# Editing a nanobody against a bacterial MPN domain protein

The starting design was a nanobody (VHH) modelled against a bacterial MPN domain-containing protein, lying across one of its helices and reaching a nearby loop and strand. Every structure and effect here was predicted, and none rests on a binding measurement.

Target sequence: MLAIEQRYIDEMIAHARQEAPLECCGVLGGRDGRVLKLFRATNAERSRYRYNIDSQELFRINRECEENGWQFLGIYHSHPDSEAYPSPTDVGLAFWPESLYFIVSLRDAGNPEVRAFRIRDGEITEEEIEIVRR

Starting design: EVQLVESGGGVVQPGRSLRLSCAASGFTHSSDITHWVRQAPGKGLEWIGNIFGDGGINYNPSLKSLVTISRDDSTNTLYLQMNSLRAEDTAIYYCARESFDSFGTLHFYWGKGTLVTVSS

Predicted complex (target, then binder):
Amino acid sequence: MLAIEQRYIDEMIAHARQEAPLECCGVLGGRDGRVLKLFRATNAERSRYRYNIDSQELFRINRECEENGWQFLGIYHSHPDSEAYPSPTDVGLAFWPESLYFIVSLRDAGNPEVRAFRIRDGEITEEEIEIVRR
Amino acid sequence: EVQLVESGGGVVQPGRSLRLSCAASGFTHSSDITHWVRQAPGKGLEWIGNIFGDGGINYNPSLKSLVTISRDDSTNTLYLQMNSLRAEDTAIYYCARESFDSFGTLHFYWGKGTLVTVSS
Repeated sequence: MLAIEQRYIDEMIAHARQEAPLECCGVLGGRDGRVLKLFRATNAERSRYRYNIDSQELFRINRECEENGWQFLGIYHSHPDSEAYPSPTDVGLAFWPESLYFIVSLRDAGNPEVRAFRIRDGEITEEEIEIVRR
Repeated sequence: EVQLVESGGGVVQPGRSLRLSCAASGFTHSSDITHWVRQAPGKGLEWIGNIFGDGGINYNPSLKSLVTISRDDSTNTLYLQMNSLRAEDTAIYYCARESFDSFGTLHFYWGKGTLVTVSS
């Protein structure tokens, strides 16, 4: 079970809405399984069907996490037109097997959906999200 | 034991080319993301580019026309080809591997670096 403050869920949704109809992406860093910072990132693919975090930004994000002793807890991206579930393309892009993959769906723009998954060797396992107060 | 050893640095004249190597032991470049990074005297780290375990390569846009990253999986060695070198390319060049530990913490493993001096 992942614990995350509502403000980070809200920020992922806000980012997804801002970039729609293009997919957005970013990183969640933190400590002891708790998210402490959301990093919005640039989607280098600029596509409605796939994402690729800009690698120079990713390097800087990962360095900041290391300098603070933070874990790389998760990667998020949005599905402007599809459900909150990994596509075959998303599985192929899941290079970090120890990361959670958050997917923000805007398929129903009035009712955004956020789900989290682990993707290992092509196998998808959903993780429960517990919203915590901060 | 995870180690990264850079080599191929030295003094070169402006306009020449140089190929740097990063030999890996204790892991394979094909299993993780590896970066080339440089630090010029008195400057911060400048990211040059990376290669993903699956072979995807990305470059710093400001350096893309000057560098090529490649990997030889049979020798577990990563390369940085640099062309048309200028004095401002004088720096210590590092390769760095990023990897998750069993607790999900991201670590960078750095080589000792190899010095490139571009001097007329």

Residues are numbered sequentially along each chain, without an antibody numbering scheme. Binder H35, V37, W47, F108 and W110 gathered around F59 on the target helix, where binder N58 and E98 hydrogen-bonded to target S55 and N62, respectively. Binder I33 and F52 covered the target loop's F95 and W96, while CDR3 reached the target strand at Q71 and F72.

Each candidate was made from the best design so far, called the parent, and compared with it.

## 1. D32->S and F52->K

This candidate ranked far worse and had no reliable pose. In the parent, D32 in CDR1 only grazed target F95, whereas F52 in CDR2 rested against target F95 and W96. A charged lysine probably suited those rings poorly, although neither edit was tested alone.

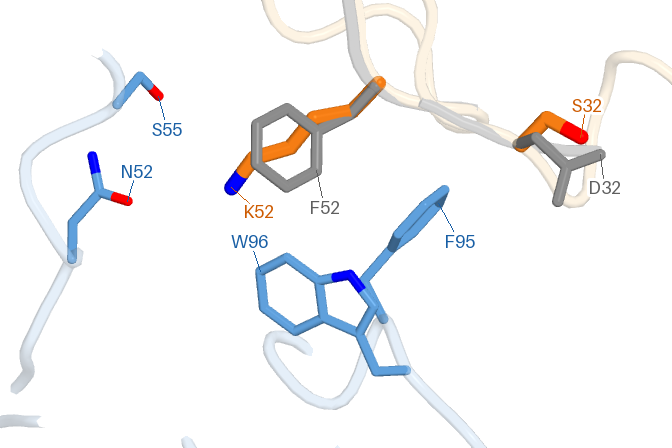
F52->K and D32->S overlaid on the parent's pose, with old side chains gray, new ones orange, and target N52, S55, F95 and W96 blue. The close-ups each come from a single predicted structure, whose polar contacts are dashed; only those that persist from model to model count as bonds in the text.

## 2. L106->Y and F108->M

These CDR3 edits were predicted to weaken binding greatly. Binder L106 had touched target N62, and binder F108 had lain along the target helix at F59, N62, R63 and E66. No dependable pose emerged, so crowding by tyrosine and the loss of a flat ring at 108 remained only possible explanations.

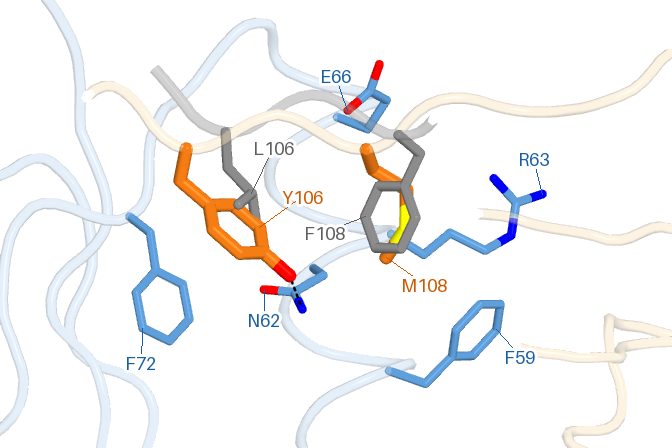
F108->M and L106->Y beside target F59, N62, R63, E66 and F72.

## 3. F103->L and F108->Y

The pair ranked worse. Both CDR3 positions kept their contacts, including the backbone hydrogen bonds from binder 103 to target Q71 and binder 108 to target E66. Elsewhere, binder F52 lost touch with target W96, but the contacts at the edited sites did not explain the decline.

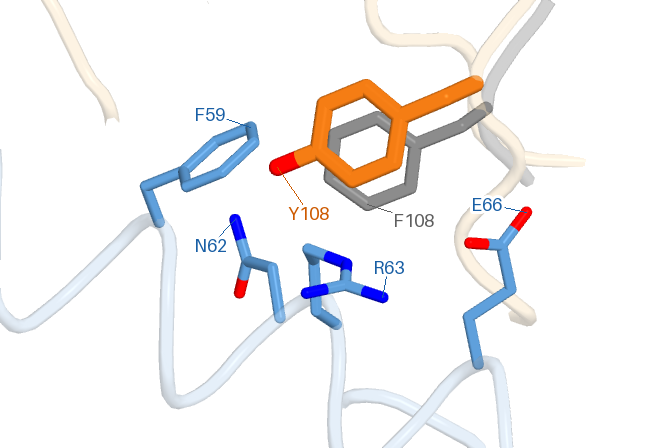
F108->Y with target F59, N62, R63 and E66.

## 4. N58->L and E98->R

Predicted binding weakened sharply, and the candidate could not be placed with confidence. Binder N58 in CDR2 had hydrogen-bonded to target S55, which a leucine side chain cannot do. In CDR3, arginine reversed the charge and added length where glutamate had bonded to target N62. Either change could have been responsible.

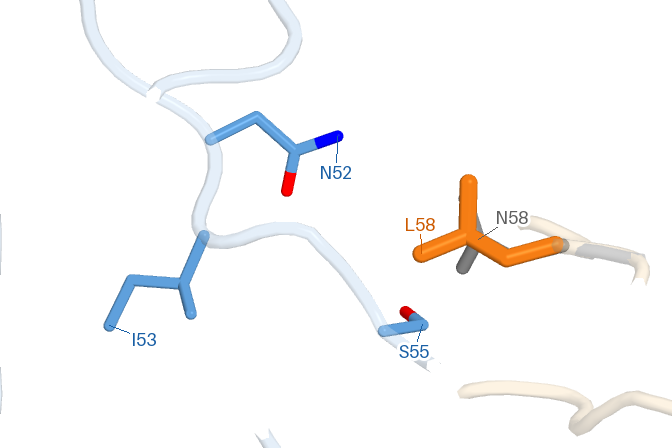
N58->L overlaid on the parent's pose near target N52, I53 and S55.

## 5. F52->I and N58->S

Together, these CDR2 edits ranked far worse, leaving the pose uncertain. Isoleucine preserved hydrophobic character but offered no ring to target F95 and W96. Serine remained polar but may have been too short to reach target S55 as asparagine had.

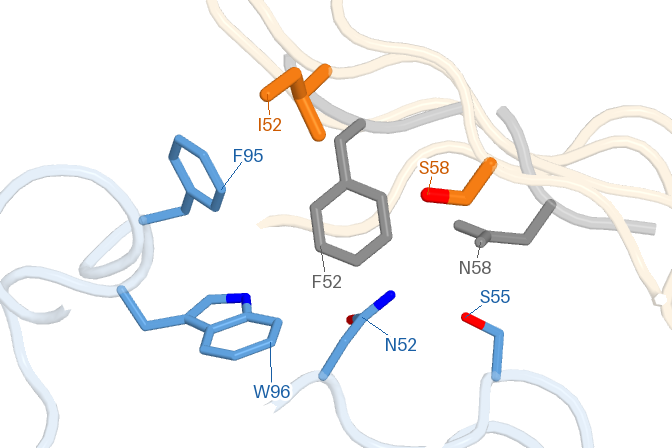
F52->I and N58->S with target N52, S55, F95 and W96.

## 6. G53->R and F100->W

Binding was predicted to be much weaker, with no convincing placement. Binder G53 in CDR2 had brushed target F95, and binder F100 in CDR3 had nestled against target F72 and W96. Both replacements were larger, so one or both may have run out of room.

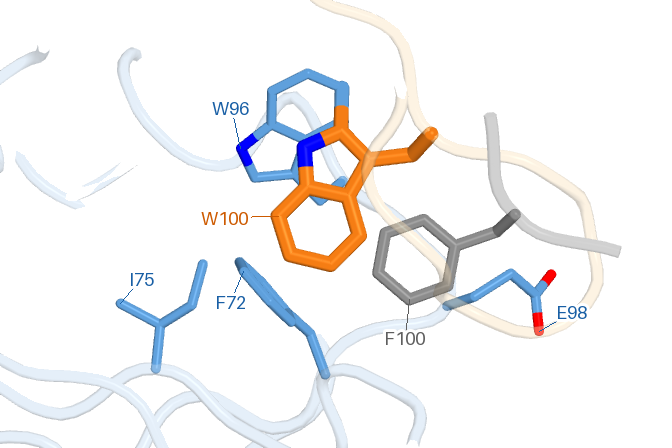
F100->W among target F72, I75, W96 and E98.

## 7. F100->A and L106->Y

This CDR3 combination ranked far worse and gave no trustworthy pose, so the starting design remained the parent. Alanine removed most of the side chain that had reached target F72 and W96, while tyrosine added bulk beside target N62. L106->Y had now appeared in two poor candidates, which cast suspicion on it without isolating its effect.

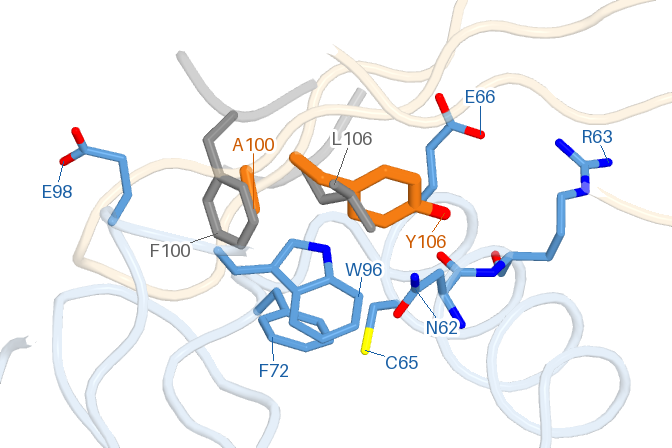
L106->Y and F100->A overlaid on the parent's pose near target N62, E66, F72 and W96.

## 8. F100->Q and T105->F

The candidate ranked better and became the parent. In CDR3, Q100 gave up target F72 but stayed against target W96, and it hydrogen-bonded to target S99 and the backbone of target E98. Binder F105 lay against target W70 and Q71, which threonine had only skimmed. An amide suited to the loop's polar groups and a ring covering more surface could both have helped.

Other contacts shifted too. Binder L45 and W47 gained backbone hydrogen bonds to target Q56, and binder F52 reached target L93. Binder I33 and F52 parted from target W96, as did binder H35 from target F59.

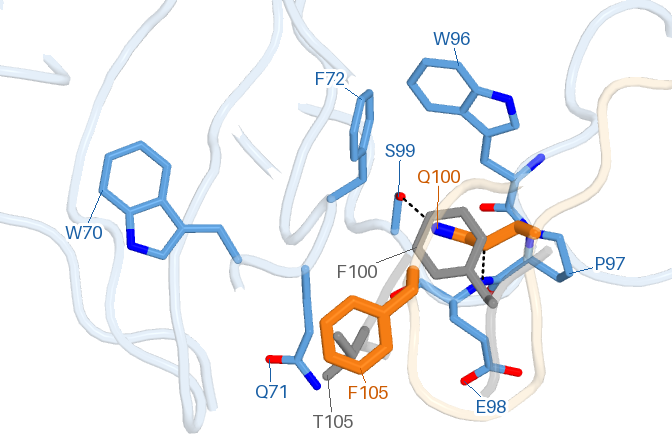
F100->Q and T105->F with target W70, Q71, F72, W96, E98 and S99.

## 9. F103->G and F108->Y

Against the new parent, these edits were predicted to weaken binding severely, and no clear pose was found. Binder F103 had made a backbone hydrogen bond to target Q71, while the parent's F108 now sat against target L58, F59 and N62. Glycine can make the same backbone bond, but its flexibility may have unsettled CDR3.

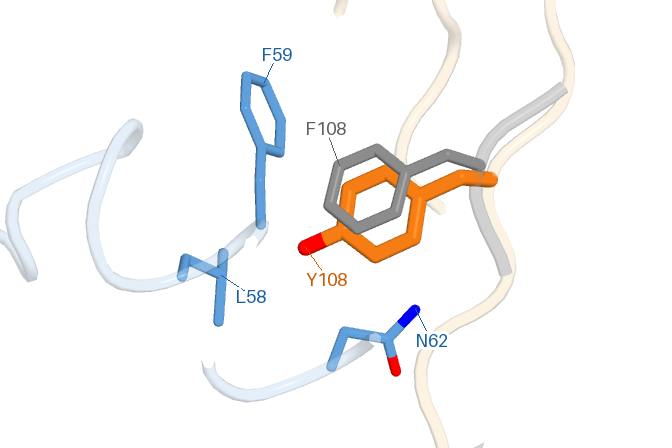
F108->Y overlaid on the parent's pose beside target L58, F59 and N62.

## 10. Q100->P and F105->N

A far worse ranking followed, without a credible pose. Proline lacked the amide that glutamine had offered to target E98 and S99, and it would also constrain the CDR3 backbone. Asparagine presented less hydrophobic surface to target W70 and Q71. Both losses plausibly contributed.

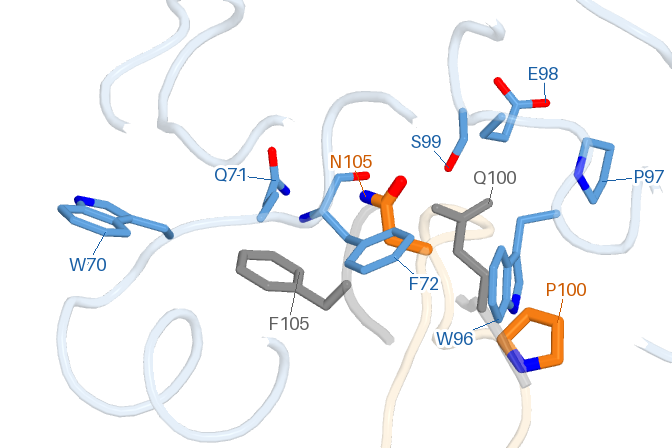
Q100->P and F105->N with target W70, Q71, W96, E98 and S99.

## 11. S102->N and F105->R

These CDR3 edits ranked worse, and the parent stayed. Binder 102 made only glancing contact with target E98 before and after. Binder R105 still met target Q71 but lost W70, and the backbone hydrogen bond between binder W47 and target Q56 disappeared. This suggested that phenylalanine was the better partner for the target's tryptophan.

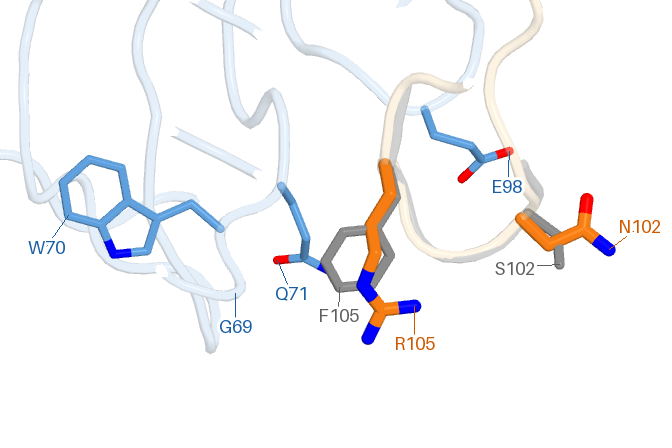
F105->R and S102->N near target G69, W70, Q71 and E98.

## 12. S31->R and F108->Y

This pair was predicted to strengthen binding, and both edits were carried forward. In CDR1, S31 had grazed target F95, while R31 found no lasting partner. Binder Y108 left target L58, kept F59 and N62, and regained R63 and E66, including the backbone hydrogen bond to E66.

Binder I33 and F52 returned to target W96, and binder H35 to target F59. Meanwhile, binder I33 lost target F95, and the backbone bonds to target Q56 vanished. Fuller coverage of the helix may explain the gain. Since F108->Y also appeared in two candidates that ranked worse, the accompanying edits or the parent seemed to matter.

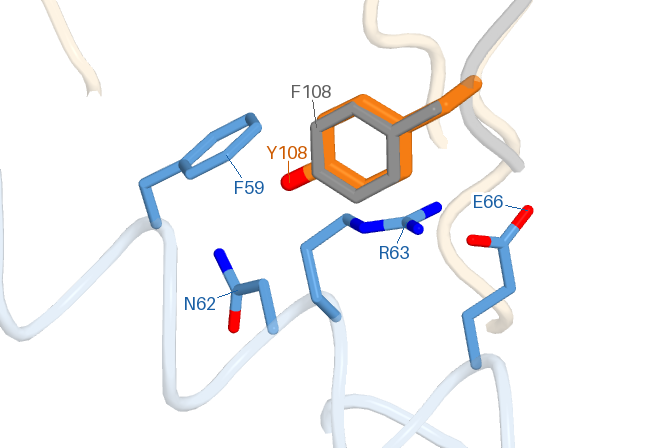
F108->Y with target F59, N62, R63 and E66, the old binder overlaid on the new pose.

## 13. D54->I and Q100->N

The result ranked far worse. In CDR2, D54 had leaned on target F95, but isoleucine made no consistent contact. Binder N100 retained target W96 but lost the hydrogen bonds to target E98 and S99, probably because asparagine is one carbon shorter than glutamine. Binder F52 also came away from target F95 and W96, and binder N60 lost its hydrogen bond to target Q56.

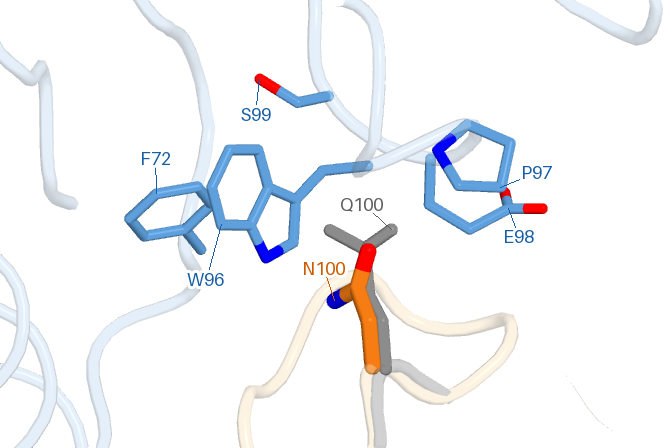
Q100->N beside target F72, W96, P97, E98 and S99.

## 14. H35->F and F52->Q

Predicted binding weakened greatly, with no secure placement, and the parent was retained. Binder H35 in CDR1 had touched target F59, where a larger, nonpolar ring may not have fitted. Glutamine at binder 52 removed the ring facing target F95 and W96, as lysine and isoleucine had done earlier.

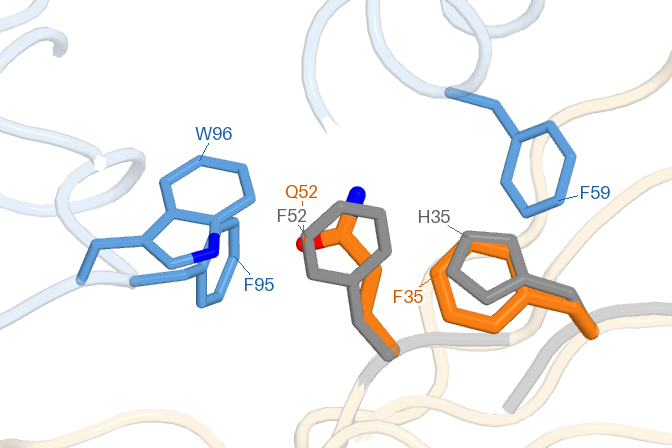
F52->Q and H35->F overlaid on the parent's pose near target F59, F95 and W96.

## 15. G56->R and E98->L

This candidate ranked better, and both edits were kept. In CDR2, where glycine had lacked a stable partner, R56 lay against target L93 and hydrogen-bonded to its backbone. In CDR3, binder 98 traded the parent's hydrogen bond to target W96 for leucine packing against target N62. Arginine's reach and the removal of a possibly buried charge could each have helped.

Binder R31 also met target P97, binder I33 regained target F95, and binder Y108 hydrogen-bonded to the backbone of target F59. Binder F52 lost target W96.

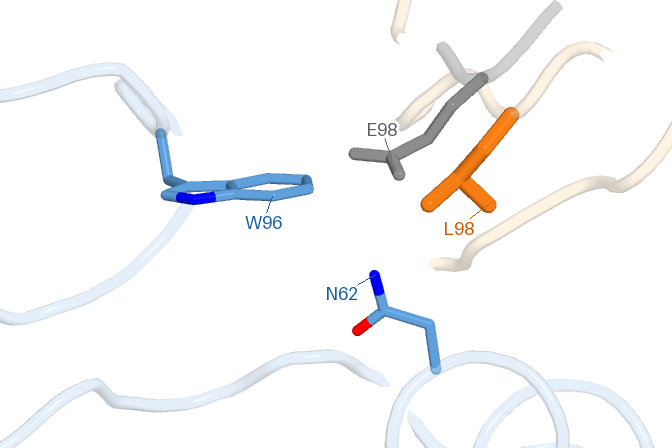
Binder E98->L with target N62 and W96.

## What this target wants from a binder

Candidate 15 was the best design overall and ranked far better than the start. It carried S31->R, G56->R, E98->L, F100->Q, T105->F and F108->Y.

Final design: EVQLVESGGGVVQPGRSLRLSCAASGFTHSRDITHWVRQAPGKGLEWIGNIFGDGRINYNPSLKSLVTISRDDSTNTLYLQMNSLRAEDTAIYYCARLSQDSFGFLHYYWGKGTLVTVSS

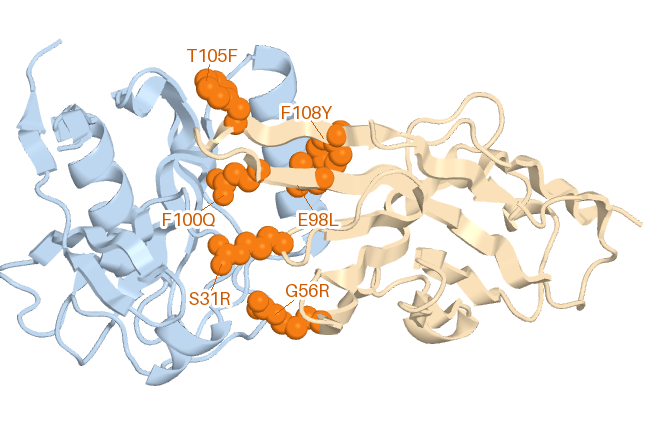
The final complex, with the target pale blue, the binder pale orange, and side chains that differ from the start as orange spheres.

At the helix, the predictions favored a largely aromatic surround for target F59, supplied by binder H35, V37, W47, Y108 and W110. Leucines at binder 98 and 106 met target N62, while asparagines at binder 58 and 60 hydrogen-bonded to target S55 and Q56.

Around target F95 and W96, they favored hydrophobic binder I33 and aromatic F52, with D54 alongside. Long polar side chains flanked this patch, with binder Q100 reaching target S99 and binder R56 reaching the backbone of target L93. At the strand, they favored backbone hydrogen bonds from binder F103 and G104 to target Q71 and F72, plus a ring at binder 105 against target W70.

Because edits always came in pairs, lessons about single positions remained inferences. With that limit, the predictions argued against removing the binder's rings at 52, 103, 105 or 108, replacing its N58 or enlarging its L106. At binder 100, they favored glutamine over shorter, more rigid or much bulkier residues.